# Reading a tyrosine-lined binding site, one mutation at a time

Two neighbouring tyrosines stand out on the surface where this binder docks. They offer broad aromatic faces to pack against, and polar groups that can hydrogen bond. Around them lie a greasy patch and a cluster of charged residues, so a good binder has to satisfy several kinds of chemistry at once.

The target is gamma-glutamylcyclotransferase from Cerasicoccus. The binder is an 88-residue minibinder. Structures and outcomes alike are computed predictions; no experiment has checked whether any change helps or hurts binding.

Target sequence: MLLHAMSSKSQPRVFVYGTLKPGGYYWHRFCEGRVSNILKAKVKGSLFALPLGYPALVTGDGWVQGYLLTLYDEAVLAGFDMLEDYDPDRCSSENEYERVEVSVYFEDGQAAGSAWAYVMELDRVNQQQGVIIANGDWDVDDPDTLPSLC

Starting binder sequence: MSEKLEGETEEEYKERREREMRKYLNAINQEIQLTIKQQKKIKFKIKKLKGDEDAKKEIEILKKILEILEIIKDIFELLKELVKILYQ

The two are predicted to dock like this:
């Protein structure tokens, strides 16, 4: 009997921009060894630093830098959902983030297709006193959430 | 706690120690937030199971997990206080 290599699972794609990025605080726990592809990418929106030490993406104009991850399976995505406080069966007002589909672009601006992203409503960002990250690129190496040159 | 480096001024050492302390406190705060999110997920699951007579044992187990998570959260709070003492 000849067995073929079996590919029977959806491999979800997720755009990450915060603690789940390569080198980010949660990369080792949630991503390492569970991701089949990693590409630098960007999405339309604005990025805010939250006082709790992680960022929030608000959809809209502007550019947010990050990575497009291809996850091995839906179990990896369920782990992301837990970390981001998203439950599809829960009222959206009770979730910290919502998981939505976004258009993803390569660094050169070519379309990279759709992927999941975790977004926050601007009202919730404002309630937490979020601070805009003007260059759209959250620094995983500075957990204080503010860009610092000096 | 880190020792003063060769060639480092007292002001540079104090600033580096402050950054080190903030780094540890931020990491601990991340773990506290994750624990709260885990508790929130379990509380929602208990809410969905209420009224199911066959789920009584499952609810009891989930409640014990919530108690354990509360202990874990308390341990992280104590660790924050230890970090503050070490960096005084």
């Amino acid at each position: 009997m000849l067995l073929h290599a079996m590919s029977s699972k959806s491999q979800p794609r997720v755009f990450v921009y915060g603690t789940l990025k390569p080198g980010g605080y949660y990369w080792h726990r949630f991503c390492e060894g569970r991701v089949s592809n990693i590409l630098k990418a960007k999405v339309k929106g604005s990025l805010f630093a939250l006082p709790l030490g992680y960022p929030a993406l608000v959809t809209g104009d502007g550019w947010v830098q990050g990575y497009l991850l291809t996850l091995y399976d839906e179990a990896v995505l369920a782990g992301f959902d837990m970390l981001e406080d998203y439950d599809p069966d829960r009222c959206s007002s009770e979730n910290e983030y919502e998981r939505v589909e976004v258009s993803v672009y390569f660094e050169d601006g070519q379309a990279a297709g759709s992927a999941w992203a975790y977004v926050m409503e601007l009202d919730r960002v404002n309630q937490q006193q979020g601070v805009i990250i003007a260059n759209g690129d959250w620094d995983v190496d500075d957990p204080d959430t503010l860009p610092s040159l000096c | 706690m880190s020792e003063k480096l060769e060639g480092e001024t007292e002001e540079e050492y104090k600033e580096r120690r402050e950054r080190e302390m903030r780094k540890y406190l931020n990491a601990i705060n991340q773990e506290i937030q994750l624990t709260i999110k885990q508790q929130k997920k379990i509380k929602f699951k208990i809410k969905k199971l209420k009224g199911d007579e066959d789920a009584k044992k499952e609810i009891e187990i989930l409640k014990k997990i919530l108690e354990i998570l509360e202990i874990i959260k308390d341990i992280f709070e104590l660790l924050k206080e230890l970090v503050k003492i070490l960096y005084q």

The tyrosines are the target's Tyr25 and Tyr26. In the starting model, the binder's first helix meets them with Ala27, Gln30, Glu31 and Leu34. Further along, Lys37, Lys40, Phe44 and Lys48 face the target's acidic stretch, which includes Asp85, Asp89 and Glu96. Each trial below is compared with the running best, which is at first the starting design.

## Trial 1: K23L

The binder's Lys23 sits near the start of the contact region, with no steady target contact. The mutation swaps its charge for a greasy side chain.

The modelled interaction is essentially unchanged, so Lys23 stays. Leu23 does pack against the target's Leu146, and neighbouring binder residues gain contacts with Leu146 and Leu149. These edge contacts perhaps add too little to matter.

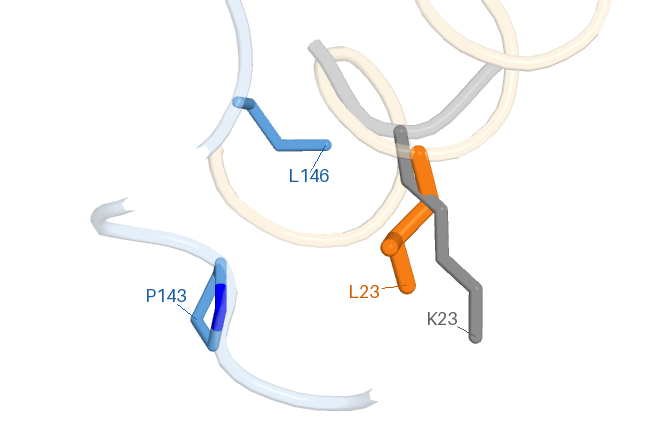
Close-up of K23L near the target's Pro143 and Leu146, with the old side chain in gray, the new one in orange and target residues in blue. In every panel, a dashed line is a polar contact in that particular model; a bond that most other predictions lack is treated as absent in the text.

## Trial 2: K37R/K41Q

The binder's Lys37 hydrogen bonds to the backbone of the target's Leu83, packs on Leu83 and Asp85, and forms a salt bridge with Glu96. Lys41 only grazes Met82.

The pair outperforms the starting design in silico, and both mutations are carried forward. Arg37 keeps the salt bridge and the Leu83 hydrogen bond while adding one to Tyr54. Gln41 now hydrogen bonds to the backbone of Met82 and packs on it. The extra polar contacts may explain the gain, but the trial cannot divide it between the two.

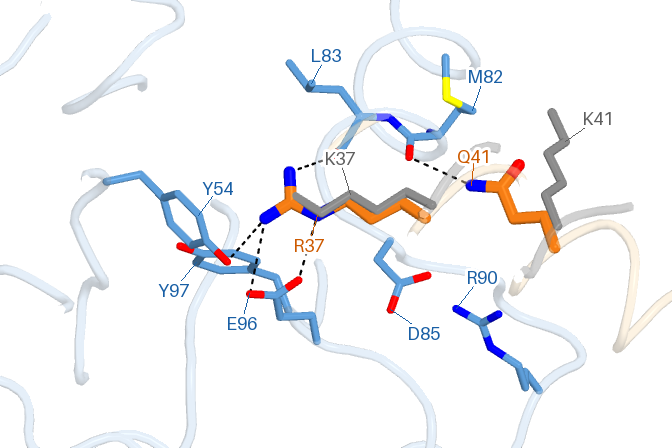
Close-up of K37R/K41Q with the target's Tyr54, Met82, Leu83, Asp85, Arg90, Glu96 and Tyr97.

## Trial 3: A27G/L34F

The binder's Ala27 packs on the target's Tyr25 and hydrogen bonds to it through its backbone. Leu34 packs on Tyr26, Met82 and Leu83.

Together these mutations are predicted to stabilize the complex, and both join the running best. Gly27 keeps the backbone hydrogen bond but loses the packing. Phe34 still covers Met82 and Leu83, and reaches Phe30 in place of Tyr26. The larger aromatic surface probably suits this greasy patch, though the effect of Gly27 is not separated out.

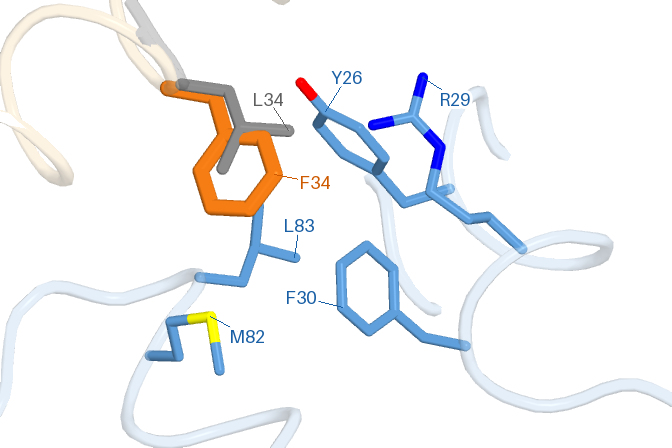
Close-up of L34F with the target's Tyr26, Arg29, Phe30, Met82 and Leu83.

## Trial 4: E31K

The binder's Glu31 hydrogen bonds to the target's Tyr25, packs on it, and forms a salt bridge with Arg29. Lysine reverses the charge.

The modelled interaction becomes far weaker, and Glu31 is kept. Lys31 retains a hydrogen bond to Tyr25 but loses the packing and the salt bridge. Losing that attraction could contribute, yet the contacts alone do not account for so large a drop.

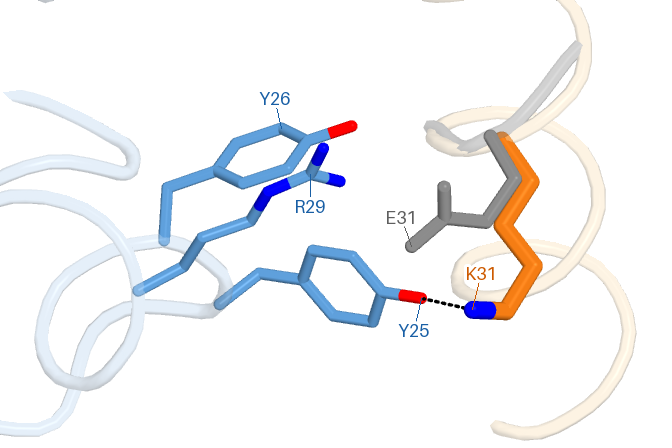
Close-up of E31K with the target's Tyr25, Tyr26 and Arg29.

## Trial 5: R22Y/E31Y

The binder's Arg22 lies at the edge of the interface, lightly touching the target's Asp144. Glu31 makes the Tyr25 and Arg29 contacts described above. Both become tyrosine.

This double mutant underperforms the running best by a wide margin in silico, and neither change is kept. The model places neither new tyrosine with confidence, so its contacts cannot explain the loss or assign it to one position.

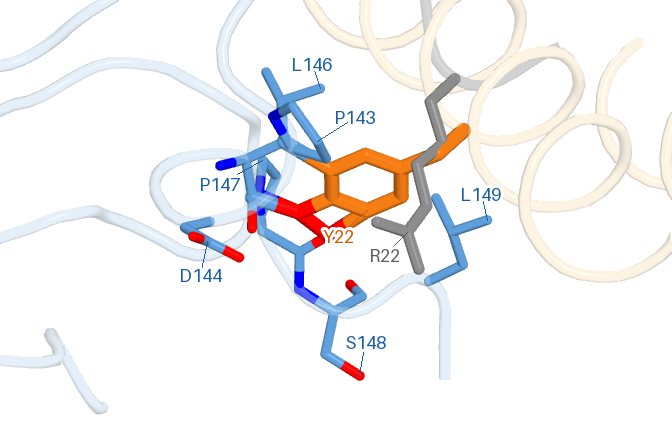
Close-up of R22Y with the target's Pro143, Asp144, Leu146, Pro147, Ser148 and Leu149.

## Trial 6: R37K

This mutation restores the starting residue at position 37. The binder's Arg37 hydrogen bonds to the target's Tyr54 and to the backbone of Leu83, packs on Asp85, and pairs with Glu96.

The reversal is predicted to destabilize the complex, so Arg37 remains. Lys37 keeps everything except the hydrogen bond to Tyr54. Since the positive charge is unchanged, that missing contact is a reasonable suspect.

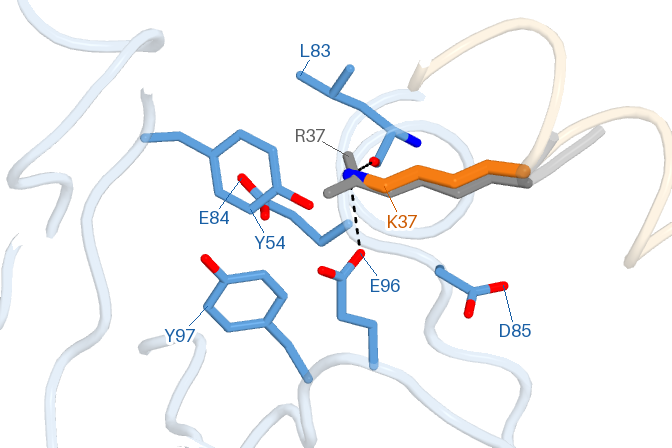
Close-up of R37K with the target's Tyr54, Leu83, Glu84, Asp85, Glu96 and Tyr97.

## Trial 7: Q30L

The binder's Gln30 packs on the target's Tyr25 and Tyr26. Its side chain hydrogen bonds to the backbone of Gly53, while its own backbone hydrogen bonds to Tyr26.

With leucine here, the modelled interaction gets stronger, and Leu30 enters the running best. The Gly53 hydrogen bond disappears, but the backbone bond to Tyr26 survives and packing extends to Thr19 and Tyr54. A greasy side chain appears to suit this tyrosine-rich pocket better than a polar one.

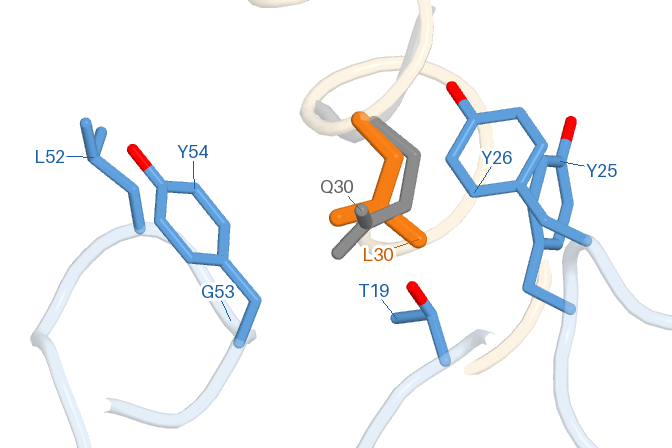
Close-up of Q30L with the target's Thr19, Tyr25, Tyr26, Leu52, Gly53 and Tyr54.

## Trial 8: E31R

The binder's Glu31 still hydrogen bonds to and packs on the target's Tyr25, with its salt bridge to Arg29. Arginine is another charge reversal.

This time the prediction hardly moves, and Glu31 stays. Arg31 packs on Tyr25 but brings like charge close to Arg29, while the binder's Phe34 gains contact with Arg29. Packing may offset the lost attraction. Charge alone therefore cannot explain the E31K result, although that trial had Gln30 rather than Leu30.

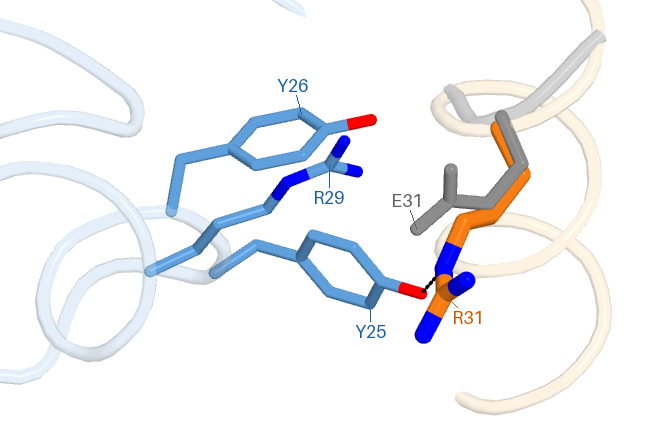
Close-up of E31R with the target's Tyr25, Tyr26 and Arg29.

## Trial 9: N26L/Q41Y

The binder's Asn26 packs on the target's Gly53. Gln41 packs on Met82 and hydrogen bonds to its backbone and to Asp85.

The double mutant roughly ties with the running best in silico, so neither mutation is adopted. Leu26 adds contact with Pro147, whereas Tyr41 keeps only the Met82 packing. Added greasy contact may balance lost polar contact, but the two effects are not isolated.

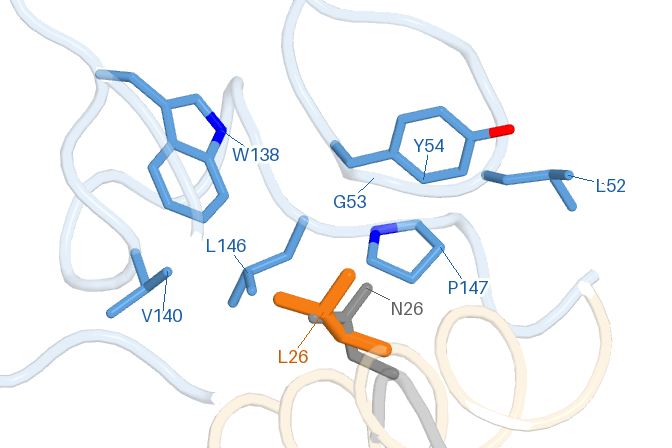
Close-up of N26L with the target's Leu52, Gly53, Tyr54, Trp138, Val140, Leu146 and Pro147.

## Trial 10: F34N/R37K

The binder's Phe34 packs on the target's Phe30, Met82 and Leu83. Arg37 bonds to Tyr54 and the Leu83 backbone, and pairs with Glu96.

The modelled interaction weakens drastically, and both original residues stay. Asn34 makes only slight contacts, and Lys37 again lacks the Tyr54 hydrogen bond. R37K alone was already unfavourable in an earlier background; the small, polar Asn34 probably adds to the damage by leaving the greasy patch poorly covered.

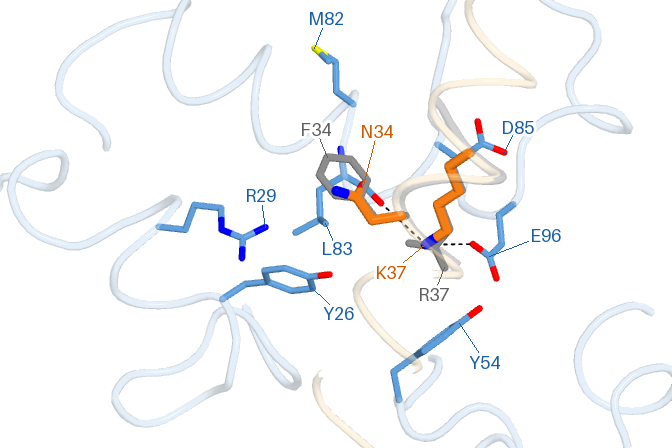
Close-up of F34N/R37K with the target's Tyr26, Arg29, Tyr54, Met82, Leu83, Asp85 and Glu96.

## Trial 11: E31Y

Here the binder's Glu31, with its Tyr25 and Arg29 contacts, becomes tyrosine without any change at Arg22.

The mutation is predicted to destabilize the complex severely, and it is not kept. Tyr31 makes only faint contact with Tyr25, Tyr26 and Arg29, while Leu30 and Phe34 each lose some packing. The bulky, uncharged ring seems a poor replacement for glutamate here.

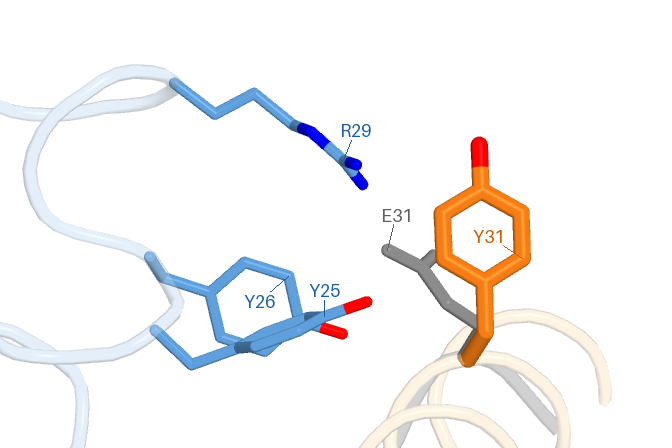
Close-up of E31Y with the target's Tyr25, Tyr26 and Arg29.

## Trial 12: Q41H

The binder's Gln41 packs on the target's Met82, and hydrogen bonds to the Met82 backbone and Asp85.

Histidine leaves the predicted strength about where it was, and Gln41 is retained. His41 still packs on Met82 but makes neither hydrogen bond. That preserved packing may be enough at this position.

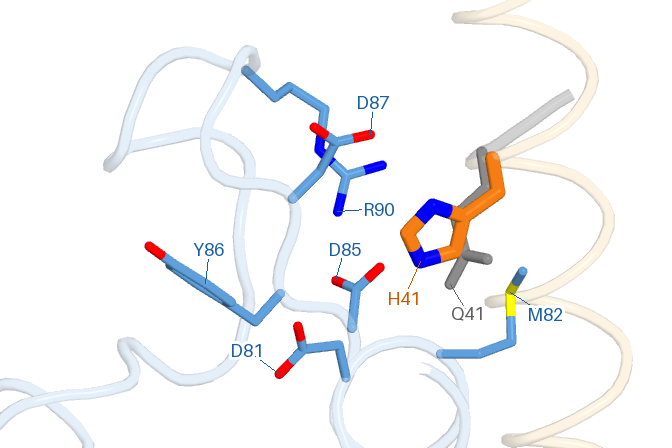
Close-up of Q41H with the target's Asp81, Met82, Asp85, Tyr86, Asp87 and Arg90.

## Trial 13: L30M/Q41H

The binder's Leu30 packs on the target's Thr19, Tyr25, Tyr26 and Tyr54. Gln41 makes its usual contacts with Met82 and Asp85.

This combination underperforms in silico, and neither mutation is carried forward. Met30 keeps the backbone hydrogen bond to Tyr26 but loses contact with Thr19 and Tyr54. Because Q41H alone was neutral, the poorer fit of methionine is the likelier cause.

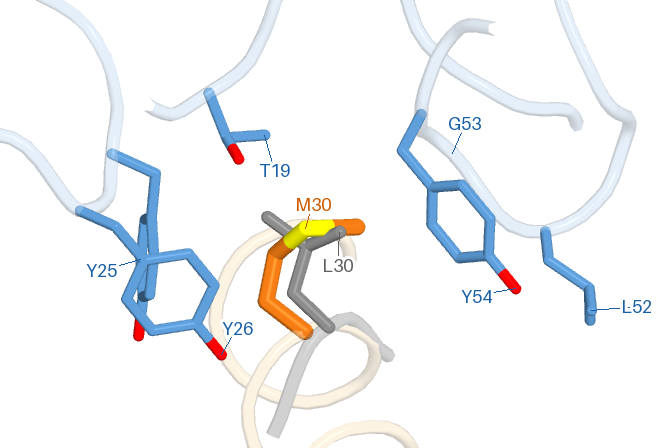
Close-up of L30M with the target's Thr19, Tyr25, Tyr26, Leu52, Gly53 and Tyr54.

## Trial 14: R22E/L30I

The binder's Arg22 packs on the target's Pro143, while Leu30 fills the space among Thr19 and the three tyrosines.

The modelled interaction gets weaker, so Arg22 and Leu30 remain. Glu22 loses the Pro143 contact. Ile30 loses Thr19, Tyr54 and the backbone hydrogen bond to Tyr26. Either change could contribute; isoleucine's different shape may fit less well despite being equally greasy.

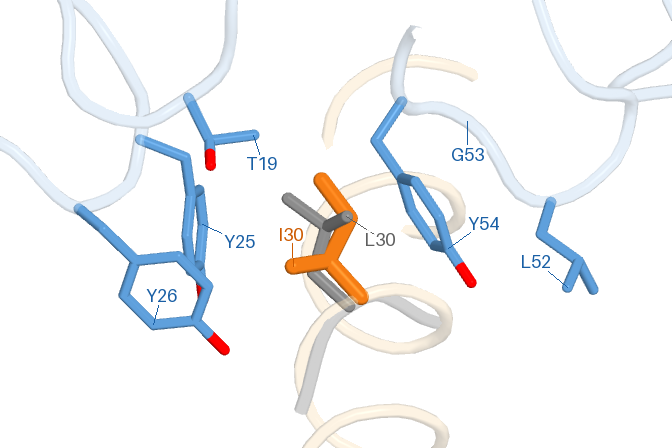
Close-up of L30I with the target's Thr19, Tyr25, Tyr26, Leu52, Gly53 and Tyr54.

## Trial 15: G27P

The binder's Gly27 touches the target through a backbone hydrogen bond to Tyr25.

Proline makes no clear difference to the prediction, and Gly27 stays. The hydrogen bond is lost, but Pro27 packs on Tyr25, which may compensate.

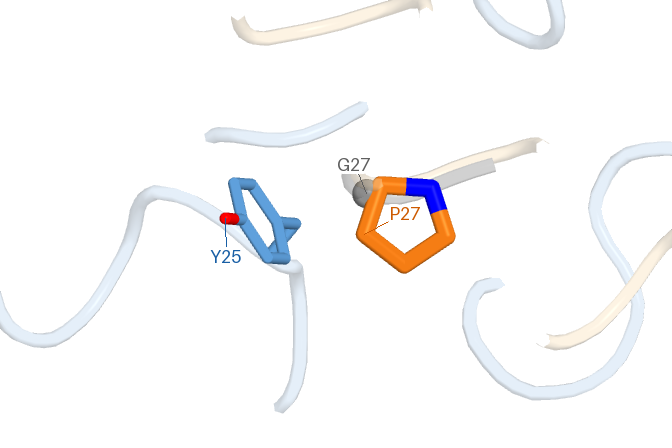
Close-up of G27P with the target's Tyr25.

## Trial 16: G27R/F44L

The binder's Gly27 has its backbone bond to the target's Tyr25. Phe44 packs on Asp89 and Arg90.

The pair is predicted to destabilize the complex, and neither mutation is accepted. Arg27 packs on Tyr25, but Leu44 touches only Arg90, and the binder's Lys48 loses its salt bridge with Asp89. The smaller, non-aromatic Leu44 may cover this area less well, though Arg27 could share the blame.

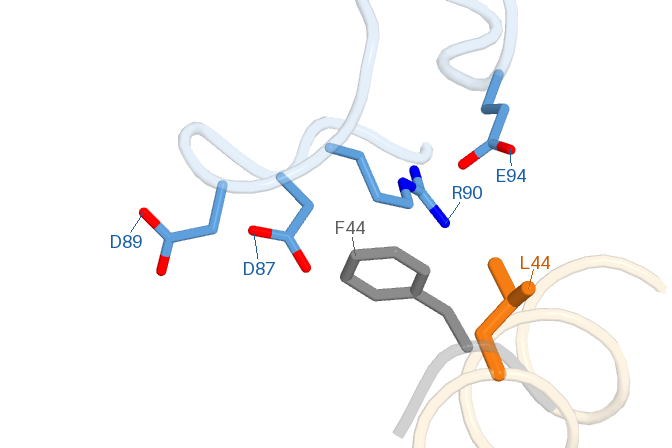
Close-up of F44L with the target's Asp87, Asp89, Arg90 and Glu94.

## The overall best design

The best design is the one reached with Q30L, added to A27G, L34F, K37R and K41Q. It outperforms the starting design by a large margin in silico.

Final binder sequence: MSEKLEGETEEEYKERREREMRKYLNGINLEIQFTIRQQKQIKFKIKKLKGDEDAKKEIEILKKILEILEIIKDIFELLKELVKILYQ

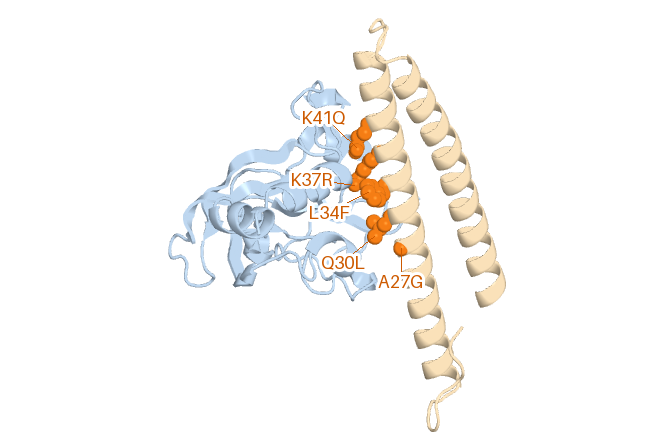
The whole final complex, with the target in pale blue, the binder in pale orange and the side chains changed from the start shown as orange spheres.

## What this target wants from a binder

The predictions favor a greasy core flanked by well-placed charge. At position 30, leucine suits the target's Tyr25, Tyr26 and Tyr54 better than glutamine; methionine and isoleucine also look inferior, though each was tested alongside another mutation. At position 34, a large aromatic side chain appears to suit Phe30, Met82 and Leu83, and a small polar one is best avoided. Both lessons at 34 come from paired changes.

Position 37 calls for arginine, which can pair with Glu96 and also hydrogen bond to Tyr54. Position 31 is less simple: glutamate works, arginine is tolerated, and tyrosine is strongly disfavored. Lysine was also poor, but in an earlier background. At position 44, phenylalanine is the safer choice, with some doubt because its replacement came with G27R. Lys40 and Lys48 pair with Asp85 and Asp89 in the final model; neither was mutated, so keeping their positive charge is only a sensible default.

Other positions are more forgiving. Position 27 accepts glycine or proline, and position 41 accepts glutamine or histidine. Position 23 gains nothing from leucine. The broader lesson is to judge a mutation by what it keeps as well as what it adds: a new contact at the edge may count for little, while a poor fit beside the tyrosines can be costly.